Side-chain swaps in a minibinder against the Doc toxin

A surface that mixes exposed leucines and isoleucines with many acidic side chains poses a double problem: a binder has to cover the nonpolar groups while leaving the neighboring charges either paired or in water. The site considered here, on the Death on curing protein (Doc toxin) of Marinobacter, is such a surface, formed mainly by helices and a short strand.

Target sequence: MKPWKVILTDAALTDLDAILETTLEEFGTLQLKRYTEQIERAIRELEEAGNLAPLLKQRPDIRPGIATYPLAREGKASPHQFYLKMENDAHNQSIIILRVLHQRMDPEAHL

Starting minibinder, 79 residues: QSPAESAAERREALLAILEALIEGGGDPAELLELYSEVPNLGYDEAKLRRLERRVLKAIKKYFADYREDGGARRRRRRQ

This is the structural model for those sequences.
């Protein structure tokens, strides 16, 4: 069984860079470790389960084809989530992470 | 071997492993886990800040490998 390819756009990488920098500067290395573990876990879940990933939520209210995937797990507060689209044909299964945004941000302004 | 010599040997090995992971693109959990041990070994604060910035840069580079066009040579283990 072939895992899904997870791709981060330049905008998503810029979002992540800012999150990581802010986390380190404001909260230190322990919180940075926790947040990178949450990011890694979410990516791994998407790679392994793709469109069947258990926390995936379709968001046609934002835009057709957009879904969200939270970073928070098991009572841990994590205000960011992935905004993503899926490219799925007979030979190509990819998840494109478009943005990593705080849940209270307006996704249409940043997508 | 004295306790001080054993602690110095452990510190040197830890730093060498951490530097290898920074250079070779170690995953963020490994990098940060090893980095979290360094302050417990009595390293001076200026060196810790420089190392911290290198670790952050390595983590950013690790995630940059997920970029389709910039990640043409994916060297990182993903699982």
């Amino acid at each position: 069984m072939k895992p899904w390819k997870v791709i981060l756009t330049d905008a998503a990488l810029t979002d992540l860079d800012a999150i990581l920098e802010t986390t380190l500067e404001e909260f230190g290395t322990l919180q940075l470790k926790r947040y990178t573990e949450q990011i890694e876990r979410a990516i791994r879940e998407l790679e392994e389960a793709g469109n069947l990933a258990p926390l995936l939520k379709q968001r046609p209210d934002i835009r057709p084809g957009i879904a969200t995937y939270p970073l928070a797990r098991e009572g841990k507060a994590s205000p960011h989530q992935f905004y993503l689209k899926m490219e799925n044909d007979a030979h190509n299964q990819s998840i494109i992470i478009l943005r990593v945004l705080h849940q209270r941000m307006d996704p249409e302004a940043h997508l | 071997q004295s306790p001080a010599e054993s602690a110095a040997e452990r510190r040197e090995a830890l730093l060498a492993i951490l530097e290898a992971l920074i250079e070779g693109g170690g995953d963020p959990a490994e990098l940060l886990e090893l980095y979290s041990e360094v302050p417990n070994l009595g390293y001076d604060e200026a060196k810790l800040r420089r190392l911290e910035r290198r670790v952050l840069k390595a983590i950013k580079k690790y995630f940059a490998d997920y970029r389709e066009d910039g990640g043409a040579r994916r060297r990182r283990r993903r699982q």

All structures are computer models, and every effect on binding is predicted from them rather than measured.

At the start, binder helix 3 lays Leu56, Phe63 and Tyr66 against the target's nonpolar side chains, while binder Lys60 and Arg67 pair with target Glu21 and Asp10, respectively. Helix 2 rests along the target between Thr29 and Glu40. Each variant is made from, and compared with, the best design so far, called the template.

Ala20Leu, in binder helix 1, is predicted to strengthen binding. Neither side chain touches the target consistently at this stage, so direct contacts do not explain the gain, although the larger leucine might improve packing within the binder. This variant becomes the template.

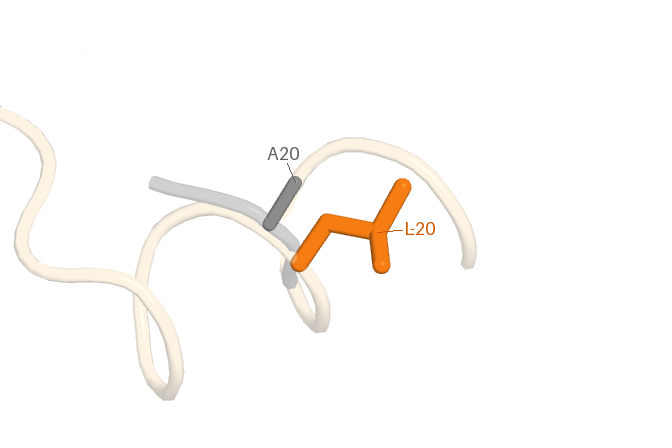
Ala20Leu, with the old side chain in gray and the new in orange; target residues, blue in close-ups, are too distant to appear here. Here and below, any dashes link polar atoms that lie close in one sampled model; the text follows the consensus of the predictions, so the two can differ.

Lys57Ala, in helix 3, is predicted to be neutral. The swap removes a positive charge, but the lysine has no regular partner on the target and the alanine finds none. The template keeps Lys57.

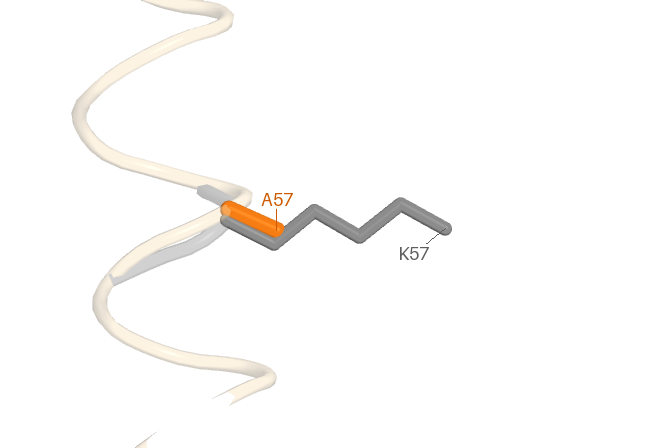
Lys57Ala, with no target residue near enough to draw.

Combining Asp27His, in a loop, with Arg73Tyr, in helix 4, leaves predicted binding about the same. Binder Asp27 sits near the like charge of target Glu40, whereas histidine lies against that glutamate and hydrogen-bonds to it. Position 73 makes no lasting contact in either form. The seemingly better local chemistry brings the pair no net advantage, and neither swap is kept.

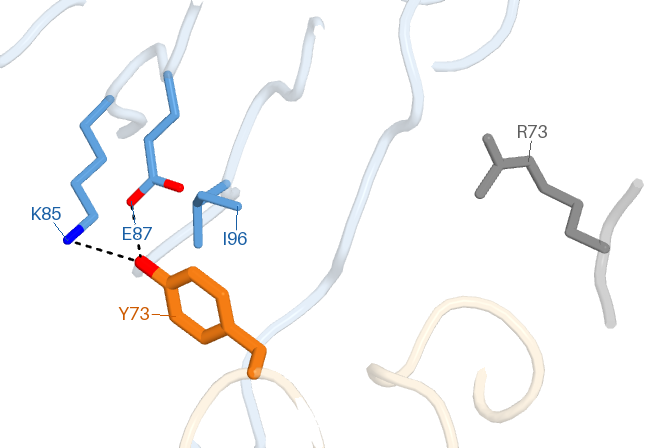
Arg73Tyr near target Lys85, Glu87 and Ile96, with the old binder superimposed on the new pose.

Asp27Glu is also predicted to be neutral. The longer side chain keeps its negative charge but no longer stays near target Glu40. Together with the histidine result, this suggests that the original repulsion costs little, and Asp27 remains.

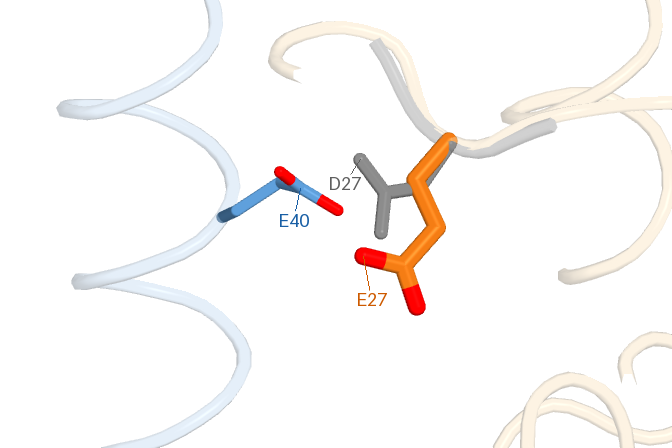
Asp27Glu and target Glu40.

Arg67Tyr, in the loop after helix 3, is predicted to weaken binding. Arginine forms a salt bridge with target Asp10 and leans on target Leu13; tyrosine gives up both and meets target Leu8 instead. Neighboring binder Tyr66 loses its packing and its backbone hydrogen bond with that same Leu8. A new contact between binder Leu56 and target Leu32 apparently cannot make up for the missing charge pair and the disturbed strand contact, and the template retains arginine.

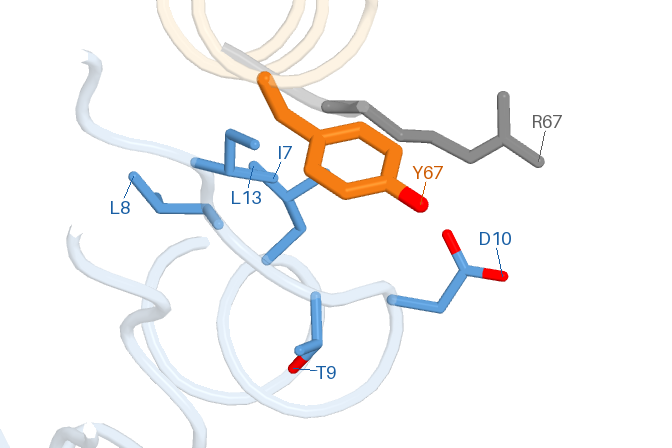
Arg67Tyr with target Ile7, Leu8, Thr9, Asp10 and Leu13.

With Lys60Gln, in helix 3, predicted binding hardly changes. The salt bridge to target Glu21 disappears, but glutamine still rests against target Asp17 and adds a hydrogen bond to its backbone. One polar interaction plausibly compensates for the other. Lys60 stays.

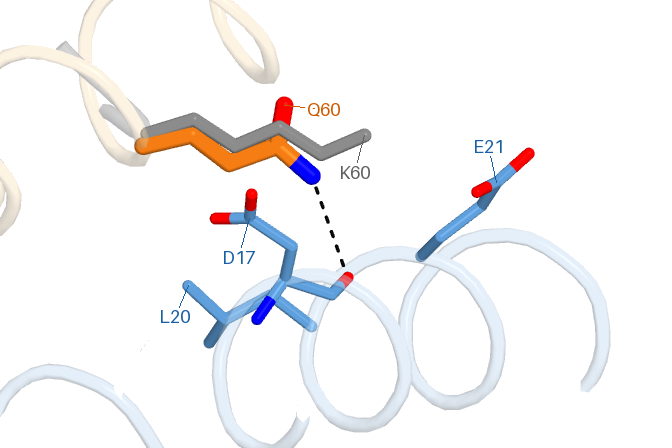
Lys60Gln beside target Asp17, Leu20 and Glu21.

Ala29Asn and Leu32Trp in helix 2, together with Arg77Asn in helix 4, are predicted to be deleterious. Tryptophan keeps the leucine's contacts with target Leu32 and Lys33 and also reaches Thr29, yet binder Phe63 parts from target Leu20. Binder position 29 only grazes the target before and after, and position 77 has no stable partner. The bulky indole may nudge the surfaces out of fit, though its effect is not isolated. The variant is set aside.

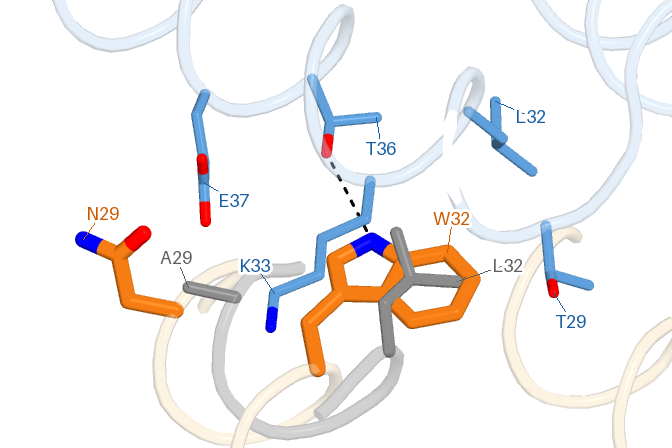
Leu32Trp and Ala29Asn with target Thr29, Leu32, Lys33, Thr36 and Glu37.

The loop swap Tyr43Phe is predicted to be neutral. It removes a hydroxyl from a ring that does not engage the target. Elsewhere, binder Leu32 picks up a contact with target Thr36, without evident benefit, and the template is unchanged.

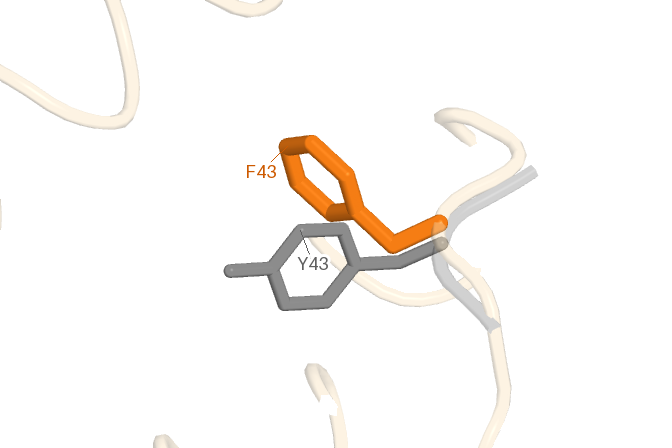
Tyr43Phe, with no target residue within drawing range.

A variant carrying Leu20Ala in helix 1 and Lys61Glu and Tyr66Trp in helix 3 is predicted to bind about as well as the template. Tryptophan preserves the backbone hydrogen bond to target Leu8 and the packing against Leu8 and Ile43. It also reaches target Val6 and Arg44 and hydrogen-bonds to Glu47. Binder positions 20 and 61 make no persistent contact. A larger ring thus seems to fit, and any benefit could be masked by the loss of the leucine that helped earlier. None of these swaps is adopted.

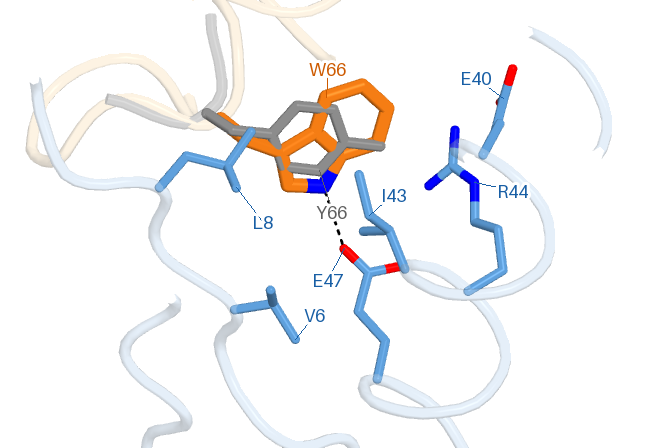
Tyr66Trp among target Val6, Leu8, Glu40, Ile43, Arg44 and Glu47.

Glu12Asp and Leu20Ala in helix 1, combined with Arg53Lys in helix 3, are predicted to weaken binding greatly. Lysine keeps the charge of binder Arg53 but not its salt bridge to target Glu21, perhaps because its reach is shorter. Neither helix 1 position holds a target contact, although aspartate generally favors helices less than glutamate does, and Leu20Ala undoes an earlier gain. The loss cannot be assigned to one swap, and the template stands.

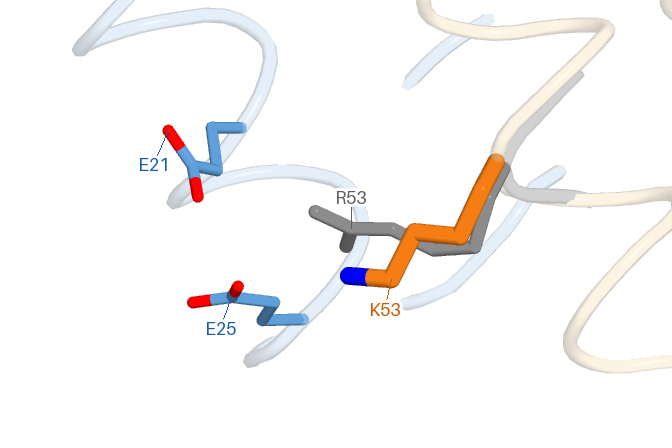
Arg53Lys near target Glu21 and Glu25.

Arg53Leu, paired with Ala72Glu in helix 4, is predicted to be beneficial. The salt bridge to target Glu21 is lost here too, and neither new side chain settles against the target, so the contacts leave the gain unexplained. The bridge appears dispensable, which makes its loss an unlikely sole cause of the preceding drop. Both swaps enter the template.

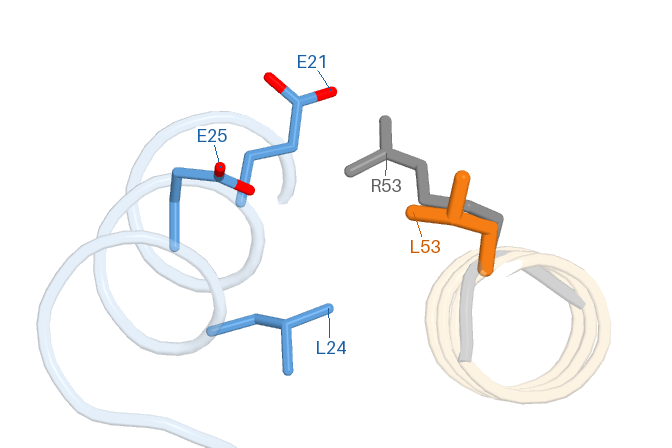
Arg53Leu with target Glu21, Leu24 and Glu25.

Leu32Ile, in binder helix 2, is predicted to be deleterious. Leucine touches target Thr29, Leu32 and Lys33, while its isomer no longer reaches Thr29. Isoleucine branches closer to the backbone, which may suit both the helix and this surface less well. Since the tryptophan variant reaches Thr29 and also fares worse, overall shape probably matters more than that contact alone. Leucine is retained.

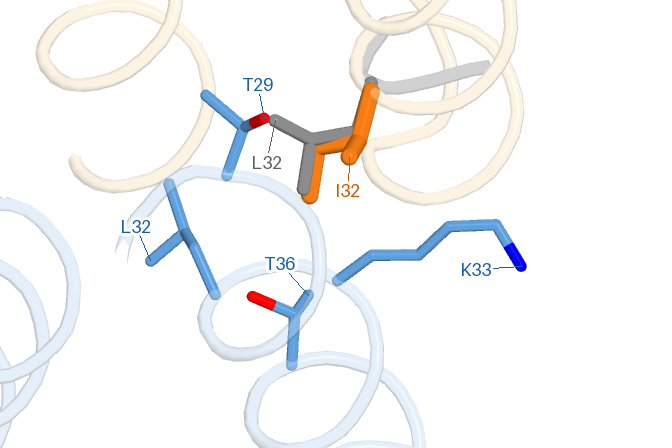
Leu32Ile against target Thr29, Leu32, Lys33 and Thr36.

Together, Ala16Glu in helix 1 and Leu53Arg and Lys57Ala in helix 3 are predicted to be neutral. The restored arginine again pairs with target Glu21, while binder positions 16 and 57 have no regular partners. This is a further sign that the salt bridge adds little overall, and the template keeps Leu53.

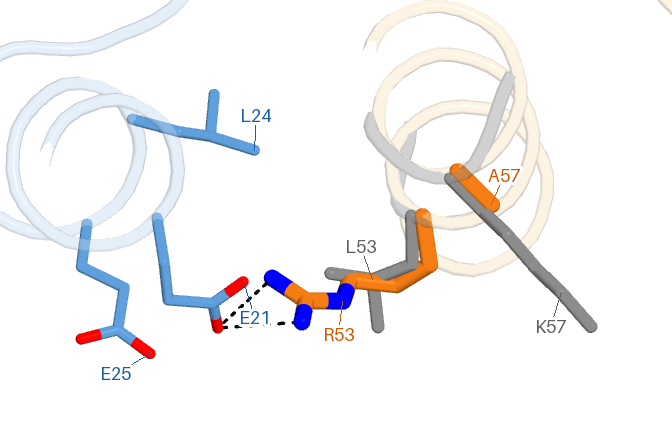
Leu53Arg and Lys57Ala with target Glu21, Leu24 and Glu25.

When Ala16Glu and Lys57Ala come instead with Gly71Ile, in helix 4, they are predicted to strengthen binding. Isoleucine only brushes target Lys5, and the other swapped residues remain unengaged. Elsewhere, binder Ala29 settles against target Lys33 and Glu37, binder Pro28 leaves target Glu40, and binder Arg78 approaches the like charge of target Arg44. Replacing a flexible glycine may steady helix 4, but Gly71Ile is not tested alone. All three swaps are carried forward.

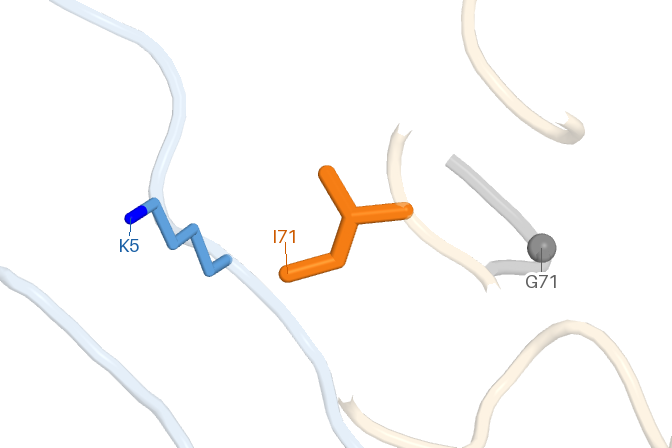
Gly71Ile and target Lys5, with the old binder superimposed on the new pose.

The loop swaps Ser2Thr and Gly25Lys, with Leu56Val in helix 3, are predicted to weaken binding. Binder Leu56 lies across target Leu20, Glu21 and Leu24, whereas the shorter valine merely skims target Leu24 and Leu32. Binder Leu32 also loses target Thr29, although binder Pro28 regains target Glu40 and binder Arg78 moves away from target Arg44. As neither loop position engages the target, poorer nonpolar packing is a likely but unproven cause. The swaps are discarded.

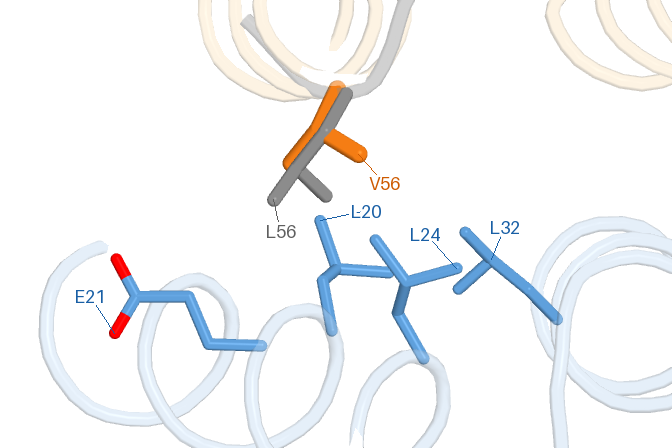
Leu56Val with target Leu20, Glu21, Leu24 and Leu32.

Arg76Ala, in helix 4, has no appreciable predicted effect on binding. Neither residue maintains contact with the target, consistent with a position that contributes little to the interface. The template keeps Arg76.

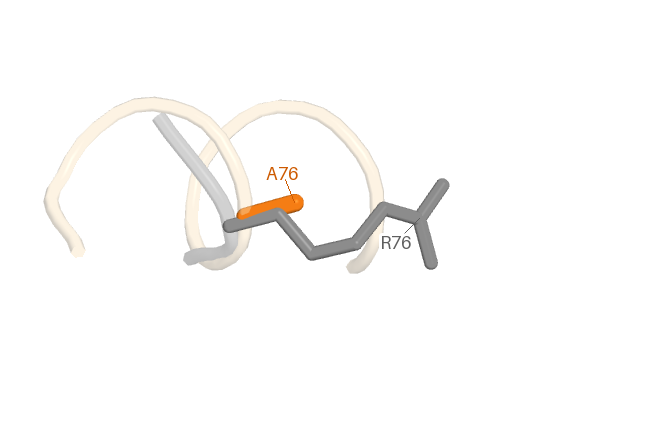
Arg76Ala, with no target residue close enough to show.

Leu15Ser, Lys61Glu and Asp69Glu, in helices 1, 3 and 4 respectively, are jointly predicted to be beneficial. None of these positions contacts the target steadily, but the binder shifts its pose. Binder Glu5 now rests on target Gly28 and hydrogen-bonds to the backbone of Thr29 and Leu30, at the start of a target helix, where free amide groups suit a carboxylate. Binder Asp27 moves away from target Glu40, while binder Pro28 and Ala29 release target Thr36 and Lys33, respectively. The gain seems indirect and cannot be credited to a single swap. This variant becomes the template.

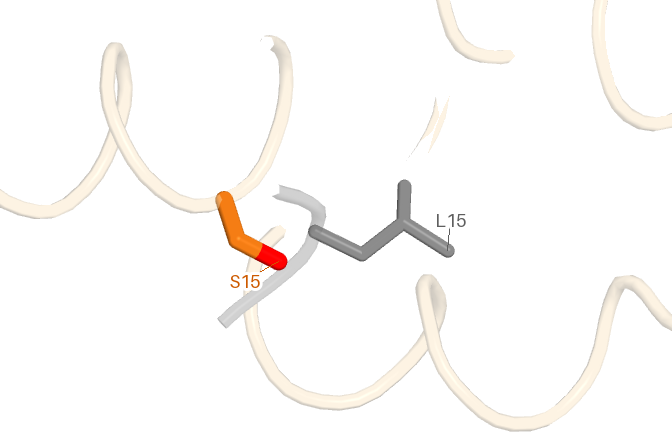
Leu15Ser, with the old binder overlaid on the new pose and no target residue in range.

Pro39Ala in helix 2 with Gly70Lys in helix 4 is predicted to be deleterious. Neither position engages the target directly, yet the pose shifts again. Binder Pro28 recovers target Thr36, and binder Leu32 meets target Thr29 and Leu32, but binder Glu5 loses its hold on target Gly28, Thr29 and Leu30. The exchange suggests that the pose anchored by Glu5 is the more favorable one, and the swaps are not kept.

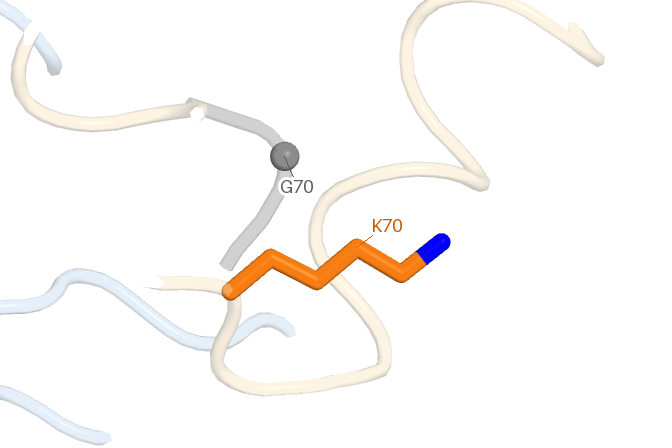
Gly70Lys, with the old binder overlaid on the new pose and no target residue near enough to draw.

The best design overall carries Leu15Ser, Ala16Glu, Ala20Leu, Arg53Leu, Lys57Ala, Lys61Glu, Asp69Glu, Gly71Ile and Ala72Glu. It is predicted to bind far more strongly than the starting design, and its interface is modelled with confidence.

Final sequence: QSPAESAAERREALSEILELLIEGGGDPAELLELYSEVPNLGYDEAKLRRLELRVLAAIKEYFADYREEGIERRRRRRQ

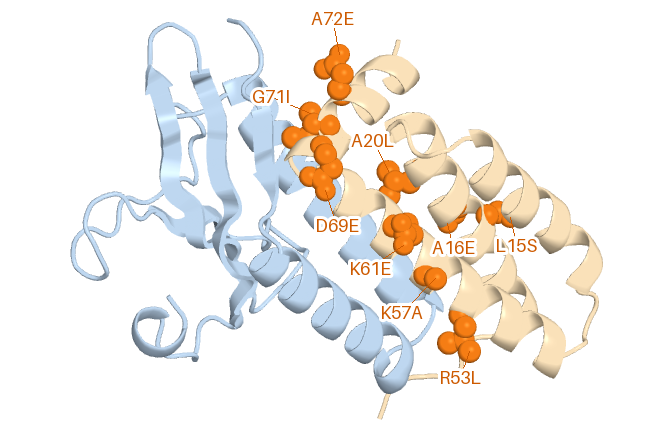
The whole final complex, with the target in pale blue, the binder in pale orange and the side chains that differ from the start as orange spheres.

For this target, the predictions favor a nonpolar core on binder helix 3. Leu56 covers target Leu20 and Leu24, Phe63 meets target Leu16, Ile39 and Ile43, and an aromatic residue at binder position 66 pairs its backbone with target Leu8. Around this core they favor complementary polar groups: arginine at 67 for target Asp10, and lysine or glutamine at 60 beside target Asp17 and Glu21. In the final pose, binder Glu5 caps a target helix, and helix 1 lies in the interface, with binder Glu16 pairing with target Lys33 and binder Leu20 resting on target Thr36 and Glu37, although neither has a steady contact when introduced.

The predictions disfavor tyrosine at binder position 67 and isoleucine at 32. On the less certain evidence of combined swaps, they also disfavor tryptophan at 32, valine at 56 and changes that dislodge Glu5. An added salt bridge or hydrogen bond does not reliably help. The favored binder keeps its core side chains intact and gains from changes outside that core, which probably influence how its helices sit on the target.